A phenylalanine on one helix of a BLUF domain-containing protein from Hymenobacter lay at the heart of the site addressed here, ringed by side chains of a 122-residue nanobody. All structures and binding changes below were predicted by computation, and none was observed in an experiment.

Target sequence: MKTYRLIYASTAARPLGPAEFERLLMQARIYNFSEGIGGLLLRAGGQFLEVLEGPEPAVAALYARIAADPRHVAVHTLEAAAVRGPLFRAASLGFAEVEPAALGRLTAYLDPAHRRALLPQGYDEQEIIADLLLEFVELHCPHVLGQPGDGAATYPQRSQYV

Starting nanobody, numbered sequentially rather than by an antibody scheme: QVQLQESGGGLVQAGGSLRLSCAAAGRLFSNIVMGWFRQAPGKEREFVGTMDWSGDLTYYADSVKGRFIISRDNAKNTVYLQMNSLKPEDTAVYYCAALDYESVRGSRLEYWGQGTQVTVSS

Here is the predicted structure of the unmutated complex.
């Protein structure tokens, strides 16, 4: 089965209090566990970026539910494609609060319009996206990767010799 | 670290009922998702149902909705799966699983029980 990756950005429709956000995150973690979806949710103030990975029907159904959620607006897709393998553990959802400037730069680099300007360099678009995500996580929120050998599921690491 | 132990599996006739138990021993954090999965011979492991630690958030596979009920007993640190109106296609090894998030931002720990066999005869 091929892995499907979907990345989107959105804006909170209103401030979410701590309890409301914790419940939102728990609901997402229950769904991901149930459907075998892996992912990462990044937040900076009212800005979100989320990566979803898993079977295409499950990811597509989840994204449809996300896009209909009135708690955020301006939902837009940054990537939606079959990929060679997942970056994040299946059946889970990592979360990090990050600096607004850092999230803004990541979102801008992932934006298809900006990526099109960079494509003539001969790089595989999917590898560029994977490298951007892994580099961002290593620099800004390494805790979402988990610890090897502590019962954690294996996830792909960025190859230094690609 | 958490240890999960399933019990209550066995042979039952179609239309019958069975209750599985999953006892959790060890330290539990506040962000726990607990659930039941099953694996029939020659098939991939499939989701049955899940719940959060409070029991307020539950989610069931369509194939078992209305027939299976997840519940918990906080005093015993035990999660149950009540299986009603059993069918031969429910025959599988049933696994209890827990995803234990240390905090909203914390690392995820994953625990699985050894499984318990459920066999539904026609």
């Amino acid at each position: 089965m091929k892995t499907y990756r979907l990345i989107y950005a959105s804006t909170a429709a209103r401030p979410l209090g701590p309890a409301e956000f914790e419940r939102l995150l728990m609901q997402a973690r229950i769904y991901n566990f149930s459907e075998g979806i892996g992912g990462l949710l990044l937040r900076a103030g009212g800005q979100f970026l989320e990566v979803l990975e898993g079977p295409e029907p499950a990811v597509a159904a989840l994204y449809a539910r996300i896009a209909a959620d009135p708690r955020h607006v301006a939902v837009h897709t940054l990537e939606a494609a079959a990929v060679r393998g997942p970056l994040f553990r299946a059946a889970s959802l990592g979360f990090a609060e990050v600096e607004p400037a850092a999230l803004g730069r990541l979102t801008a680099y992932l934006d298809p319009a900006h990526r099109r300007a960079l494509l003539p360099q001969g790089y595989d678009e999917q590898e560029i996206i994977a490298d951007l995500l892994l580099e961002f996580v290593e620099l800004h929120c390494p805790h979402v990767l988990g610890q090897p050998g502590d019962g954690a599921a294996t996830y792909p690491q960025r190859s230094q010799y690609v | 670290q958490v240890q999960l132990q399933e019990s209550g599996g066995g042979l039952v006739q179609a239309g019958g009922s069975l209750r599985l138990s999953c006892a959790a021993a060890g330290r539990l954090f506040s962000n726990i998702v607990m659930g039941w999965f099953r694996q029939a011979p020659g098939k991939e492991r499939e989701f049955v149902g899940t719940m959060d630690w409070s029991g307020d958030l539950t989610y069931y596979a369509d194939s078992v909705k209305g027939r299976f009920i997840i519940s918990r007993d906080n005093a015993k640190n035990t999660v149950y799966l009540q299986m009603n109106s059993l069918k031969p296609e429910d025959t599988a090894v049933y696994y209890c699983a827990a995803l234990d998030y240390e905090s909203v931002r914390g690392s995820r720990l994953e625990y699985w029980g050894q499984g318990t066999q459920v066999t539904v005869s026609s």

That phenylalanine, the target's Phe33, touched the nanobody's Val33, Phe37, Thr50, Ala97 and Leu99. CDR2 lay along the same helix, while CDR3 reached the target's strands and nearby loops. Each mutant was made from the working design, the best nanobody so far, and compared with it.

## Mutant 1: position 52

Asp52→Asn, in CDR2, was predicted to diminish binding greatly. The aspartate had rested against the target's Met26 and Ile30, and the mutant could not be placed reliably. Asparagine is similar in size but neutral, so charge may have mattered, although these nonpolar contacts did not show why.

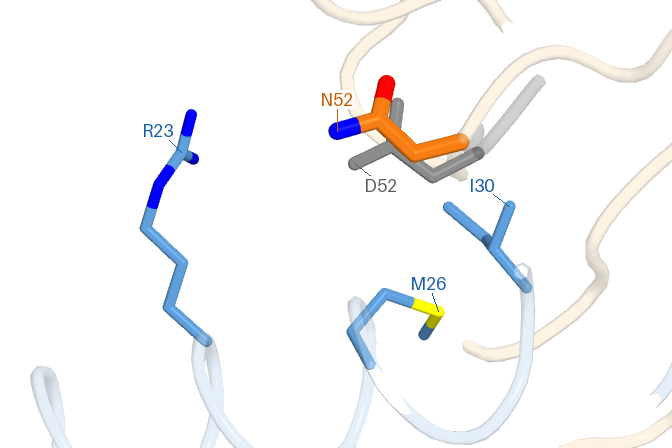
Asp52→Asn laid onto the earlier pose near target Arg23, Met26 and Ile30, with the old side chain gray, the new one orange and target residues blue. Throughout, dashed lines are the polar contacts of just the one model drawn; the discussion ignores those that don't recur across predictions.

## Mutant 2: position 101

Tyr101→Glu, in CDR3, scored far below the working design. Tyrosine had leaned on the target's Arg29 and hydrogen-bonded to its Leu93 backbone. Glutamate might in principle pair with an arginine, but no dependable pose emerged, suggesting that charge could not replace the ring and its reach.

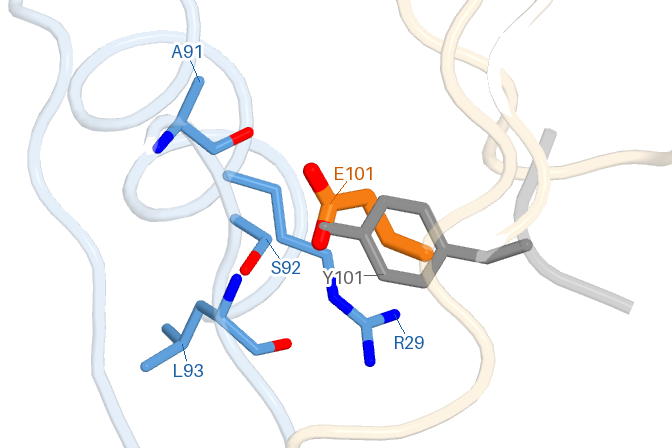
Tyr101→Glu laid onto the earlier pose near target Arg29, Ser92 and Leu93.

## Mutant 3: positions 59, 97 and 110

Tyr59→Leu, Ala97→Leu and Glu110→Asn together were expected to hurt badly. On the target, Tyr59 of CDR2 had touched Tyr31 and Ser34 and hydrogen-bonded to Glu35. In CDR3, Ala97 had met target Phe33, and Glu110 had formed a salt bridge with target Arg89. With the pose uncertain, crowding at 97 and lost polar bonds were all plausible causes.

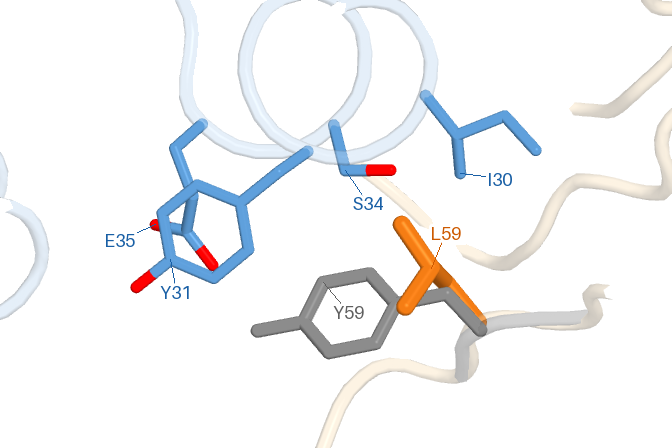
Tyr59→Leu laid onto the earlier pose near target Ile30, Tyr31, Ser34 and Glu35.

## Mutant 4: position 101

With Tyr101→Ala, the nanobody scored below the working design, and its placement was unclear. A methyl group can neither cover the target's Arg29 nor bond to its Leu93 backbone. The penalty was smaller than with glutamate, perhaps because alanine brought no charge into the site.

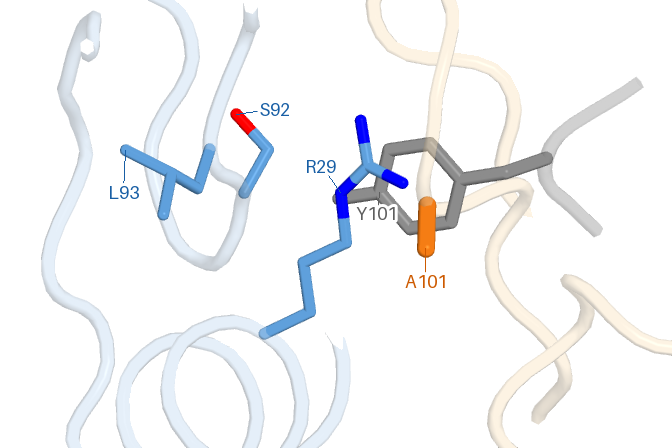
Tyr101→Ala laid onto the earlier pose near target Arg29, Ser92 and Leu93.

## Mutant 5: position 31

Asn31→Tyr, in CDR1, was predicted to diminish binding. Asparagine had lain against the target's Met26. Aromatic rings often pair well with methionine, but this mutant had no trustworthy pose, so the larger side chain may not have fitted.

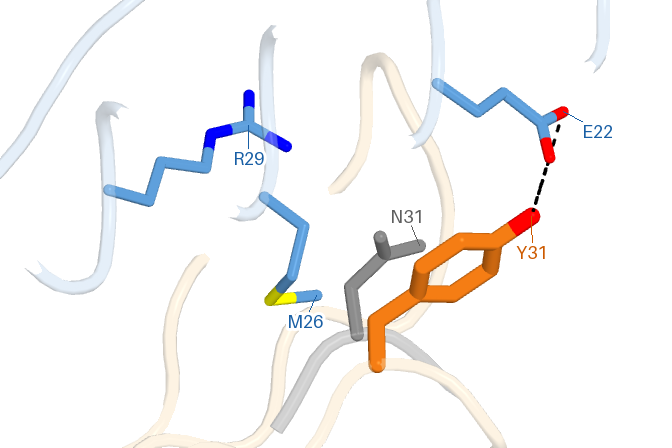
Asn31→Tyr with target Glu22, Met26 and Arg29.

## Mutant 6: positions 50 and 109

The pair Thr50→Asp and Leu109→Pro scored far below the working design. Thr50, in CDR2, had touched the target's Phe33 and hydrogen-bonded to its Ser34, while Leu109, in CDR3, only grazed target Asp150. No clear pose resulted. Burying a carboxylate beside a ring could have been costly, as could constraining the loop with proline.

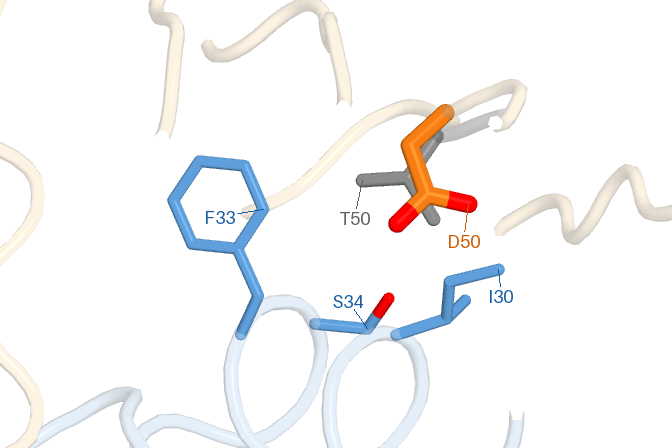
Thr50→Asp laid onto the earlier pose near target Ile30, Phe33 and Ser34.

## Mutant 7: positions 51 and 101

Met51→Leu with Tyr101→Phe was expected to hurt. Met51, in CDR2, had only brushed the target's Ile30. Phenylalanine kept the ring at 101 but lacked the hydroxyl that presumably bonded to the target's Leu93 backbone. That loss was a reasonable suspect, though the second substitution and an unresolved pose left the matter open.

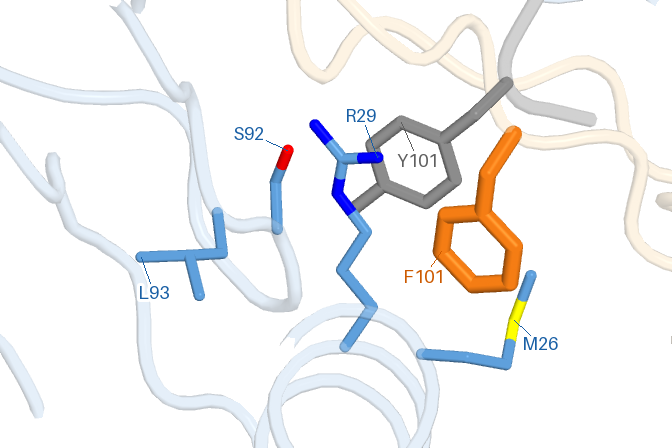
Tyr101→Phe with target Met26, Arg29, Ser92 and Leu93.

## Mutant 8: positions 32, 56 and 99

Combining Ile32→Leu, Asp56→Gln and Leu99→Phe was predicted to diminish binding sharply. Ile32 in CDR1 and Asp56 in CDR2 had made marginal contact with the target's Met26 and Arg23, respectively, whereas Leu99 sat against its Phe33. A rigid ring at 99 may have crowded that residue, but no reliable pose supported the idea.

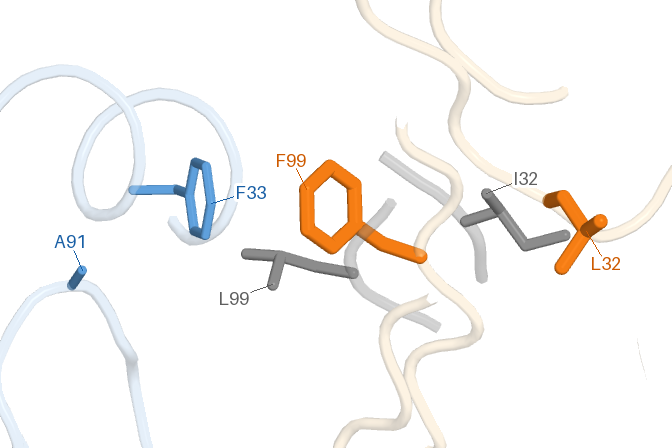
Leu99→Phe and Ile32→Leu with target Phe33 and Ala91.

## Mutant 9: positions 101, 105 and 110

Tyr101→Glu, Arg105→Asn and Glu110→Phe scored far below the working design. Arg105, in CDR3, had touched the target's Phe95 and formed a salt bridge with its Glu97, despite the like charge of target Arg43 nearby. The mutant, whose position was indeterminate, gave up that pairing and Glu110's with target Arg89. Glu101 alone had already fared very poorly, so little could be learned about the other two.

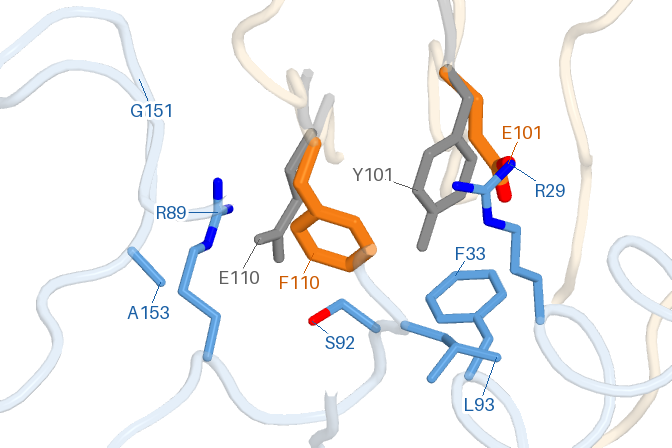
Glu110→Phe and Tyr101→Glu laid onto the earlier pose near target Arg29, Phe33, Arg89 and Leu93.

## Mutant 10: position 50

On its own, Thr50→Leu was expected to hurt. Leucine is a natural neighbor for the target's Phe33, but it is bulkier than threonine and cannot hydrogen-bond to target Ser34. No settled pose was found, and a need for a small, uncharged residue would fit both substitutions tried here.

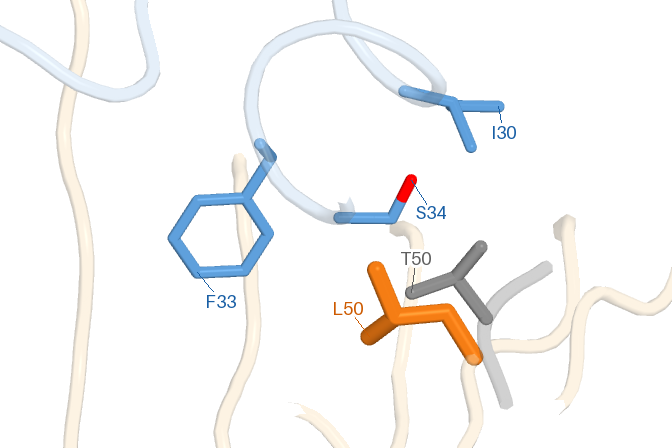
Thr50→Leu with target Ile30, Phe33 and Ser34.

## Mutant 11: positions 33 and 105

Val33→Met plus Arg105→Trp scored below the working design. The compact valine in CDR1 had fitted against the target's Ile30 and Phe33, where methionine might have been too long. Tryptophan could not renew the salt bridge with target Glu97. The pose was doubtful, and either change could have been responsible.

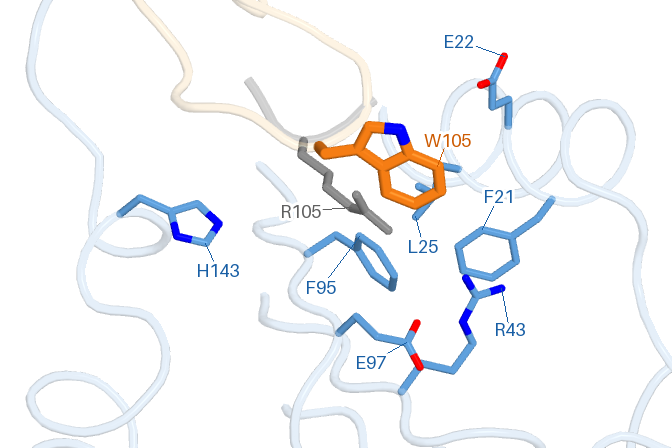
Arg105→Trp with target Arg43, Phe95, Glu97 and His143.

## Mutant 12: positions 59 and 99

A large drop in binding was predicted for Tyr59→Phe with Leu99→Tyr. The first removed the hydroxyl available to the target's Glu35, and the second again put a ring beside its Phe33. Neither could be assessed separately, and the complex was not modelled convincingly.

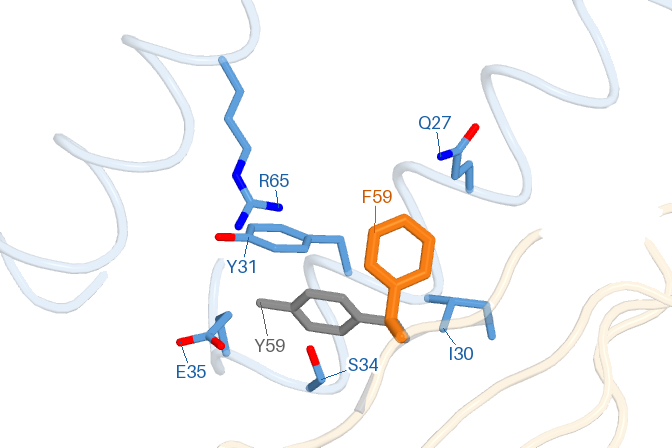
Tyr59→Phe with target Ile30, Tyr31, Ser34 and Glu35.

## Mutant 13: positions 32, 59 and 99

Ile32→Val, Tyr59→Leu and Leu99→Met together were predicted to boost binding greatly, and this mutant became the working design. Val32 still only skimmed the target's Met26. Leu59 gave up the bond to target Glu35 but lay against Ile30 and Tyr31 on that helix. Met99 kept target Phe33 and also reached Arg89 and Ser92, plausibly because an unbranched chain can thread between neighbors.

Elsewhere, Arg108 gained a hydrogen bond to the target's Val144 backbone, and Val104 lost touch with its Phe95. No substitution could take sole credit, but Leu59, also present in mutant 3, was evidently acceptable in this company.

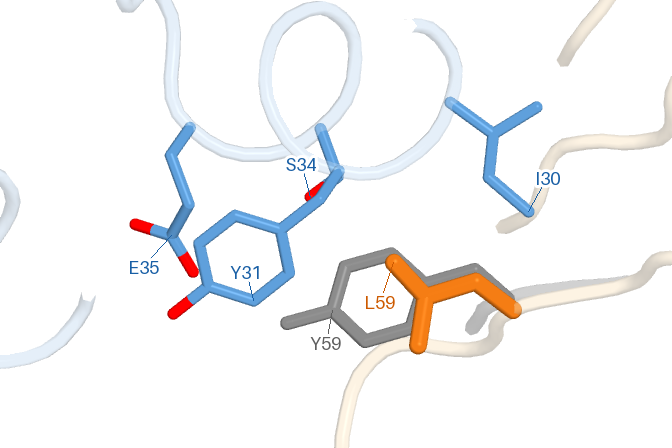
Tyr59→Leu with target Ile30, Tyr31, Ser34 and Glu35.

## Mutant 14: positions 58, 59 and 99

Thr58→Asn, Leu59→Val and Met99→His scored below the new working design. Position 58 made no lasting contact either way. Val59 kept target Ile30 but traded Tyr31 for Ser34. His99 kept target Phe33 and hydrogen-bonded to the Ala91 backbone, yet no longer reached Arg89 or Ser92. Arg108 lost its bond to target Val144, and gains elsewhere, including a bond from Ser107 to the target's His143 backbone, apparently did not compensate.

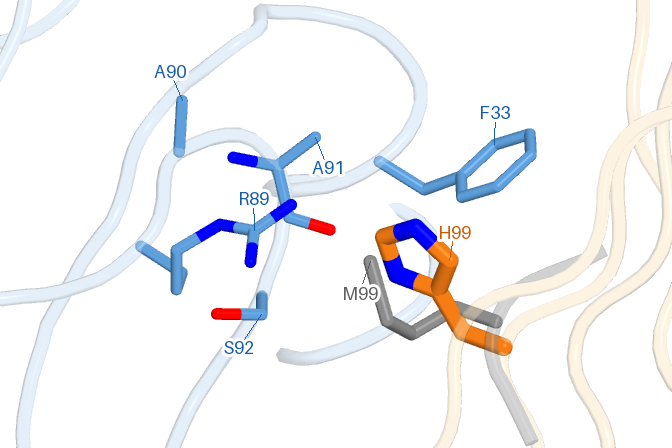
Met99→His with target Phe33, Arg89, Ala91 and Ser92.

## Mutant 15: positions 101 and 109

Tyr101→Leu with Leu109→Glu was expected to hurt severely. In the working design, Tyr101 touched the target's Arg29 and Ser92 and bonded to its Leu93 backbone, while Leu109 met its Gln147. The mutant lacked a credible pose. Leucine could not supply that bond, and Glu109 may also have been repelled by target Asp150.

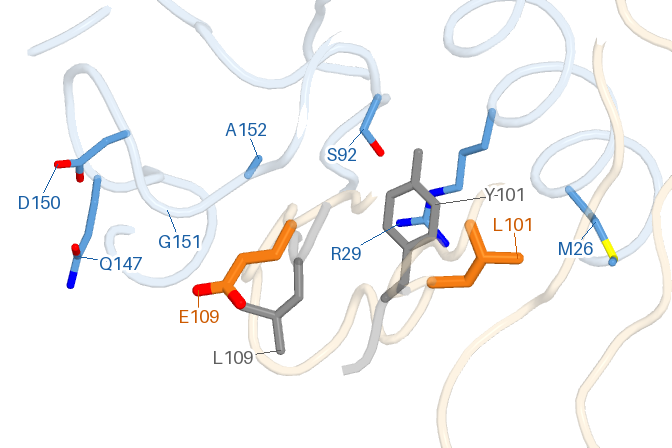
Tyr101→Leu and Leu109→Glu with target Arg29, Ser92, Gln147 and Asp150.

## Mutant 16: position 59

The single substitution Leu59→Arg scored far below the working design. Arginine kept the contacts with target Ile30 and Tyr31 and even added a salt bridge to Glu35. However, Val33 lost target Arg29, Tyr101 its bond to target Leu93, and Glu110 its salt bridge to target Arg89. Accommodating the new pair may have shifted the nanobody at the expense of more valuable contacts.

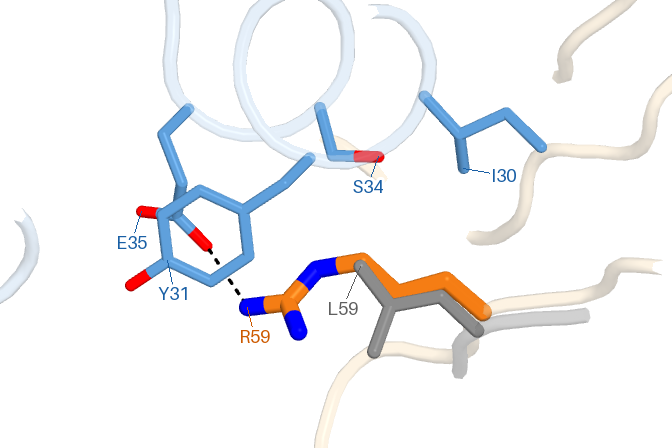
Leu59→Arg with target Ile30, Tyr31, Ser34 and Glu35.

## Mutant 17: position 108

Arg108→Phe, in CDR3, was predicted to boost binding and was carried forward. Arginine had hydrogen-bonded to the target's Ser92 and Val144 backbone. Phenylalanine instead nestled among target Arg89, Ser92, Leu145 and Gly146, and its backbone bonded to that of Gln147. Broader packing and removal of a positive charge near Arg89 probably both contributed. Asp52 gained target Ile30, while Val33 and Leu57 lost target Arg29 and Met26, respectively.

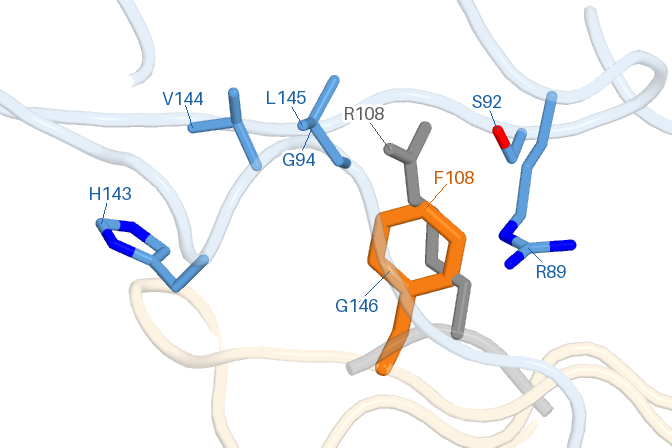
Arg108→Phe with target Arg89, Ser92, Val144, Leu145 and Gly146.

## Mutant 18: positions 104 and 109

Val104→Pro with Leu109→Lys, both in CDR3, scored above the working design, and both were kept. Pro104 lost target Leu25 but retained Glu22 and the backbone hydrogen bond to Arg29. Lys109 kept target Gln147 but not Gly149. Thr50, Leu57 and Phe108 picked up the target's Ile30, Met26 and Val144, respectively, while Asp52 lost Ile30. Proline may have steadied the loop, but the local contacts did not explain the gain.

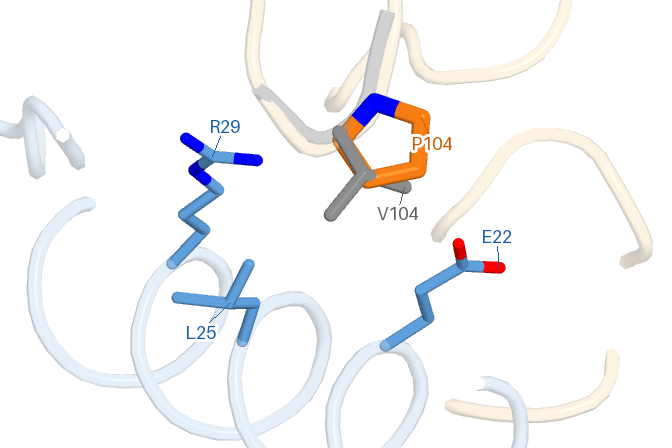
Val104→Pro with target Glu22, Leu25 and Arg29.

## The final design and the site

Mutant 18 was the best overall, scoring far above the start with a confidently modelled interface. It carried Ile32→Val, Tyr59→Leu, Leu99→Met, Val104→Pro, Arg108→Phe and Leu109→Lys.

Final nanobody: QVQLQESGGGLVQAGGSLRLSCAAAGRLFSNVVMGWFRQAPGKEREFVGTMDWSGDLTLYADSVKGRFIISRDNAKNTVYLQMNSLKPEDTAVYYCAAMDYESPRGSFKEYWGQGTQVTVSS

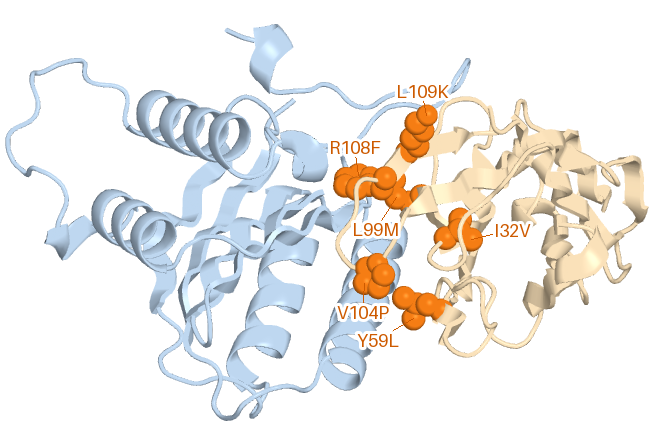
The whole final complex, with the target pale blue, the nanobody pale orange and side chains that differ from the start as orange spheres.

The predictions favored a close, largely nonpolar fit around the target's Ile30 and Phe33: compact side chains at nanobody positions 33, 50 and 97, Phe37 from the framework, leucine at 59 and flexible methionine at 99. Asp52 was preferred to its amide. In CDR3, they favored tyrosine at 101 for the target's Arg29 and Leu93 backbone, and phenylalanine at 108 between its Arg89 and Leu145. Arg105 and Glu110 kept salt bridges to target Glu97 and Arg89, though neither was tested alone, and Pro104 and Lys109 were favored as a pair.

The predictions argued against replacing Tyr101, adding bulk at 31 or 50, and placing arginine at 59, even with its new salt bridge. Rings at 99 appeared only in poorer combinations, which made them a further, less certain, thing to avoid.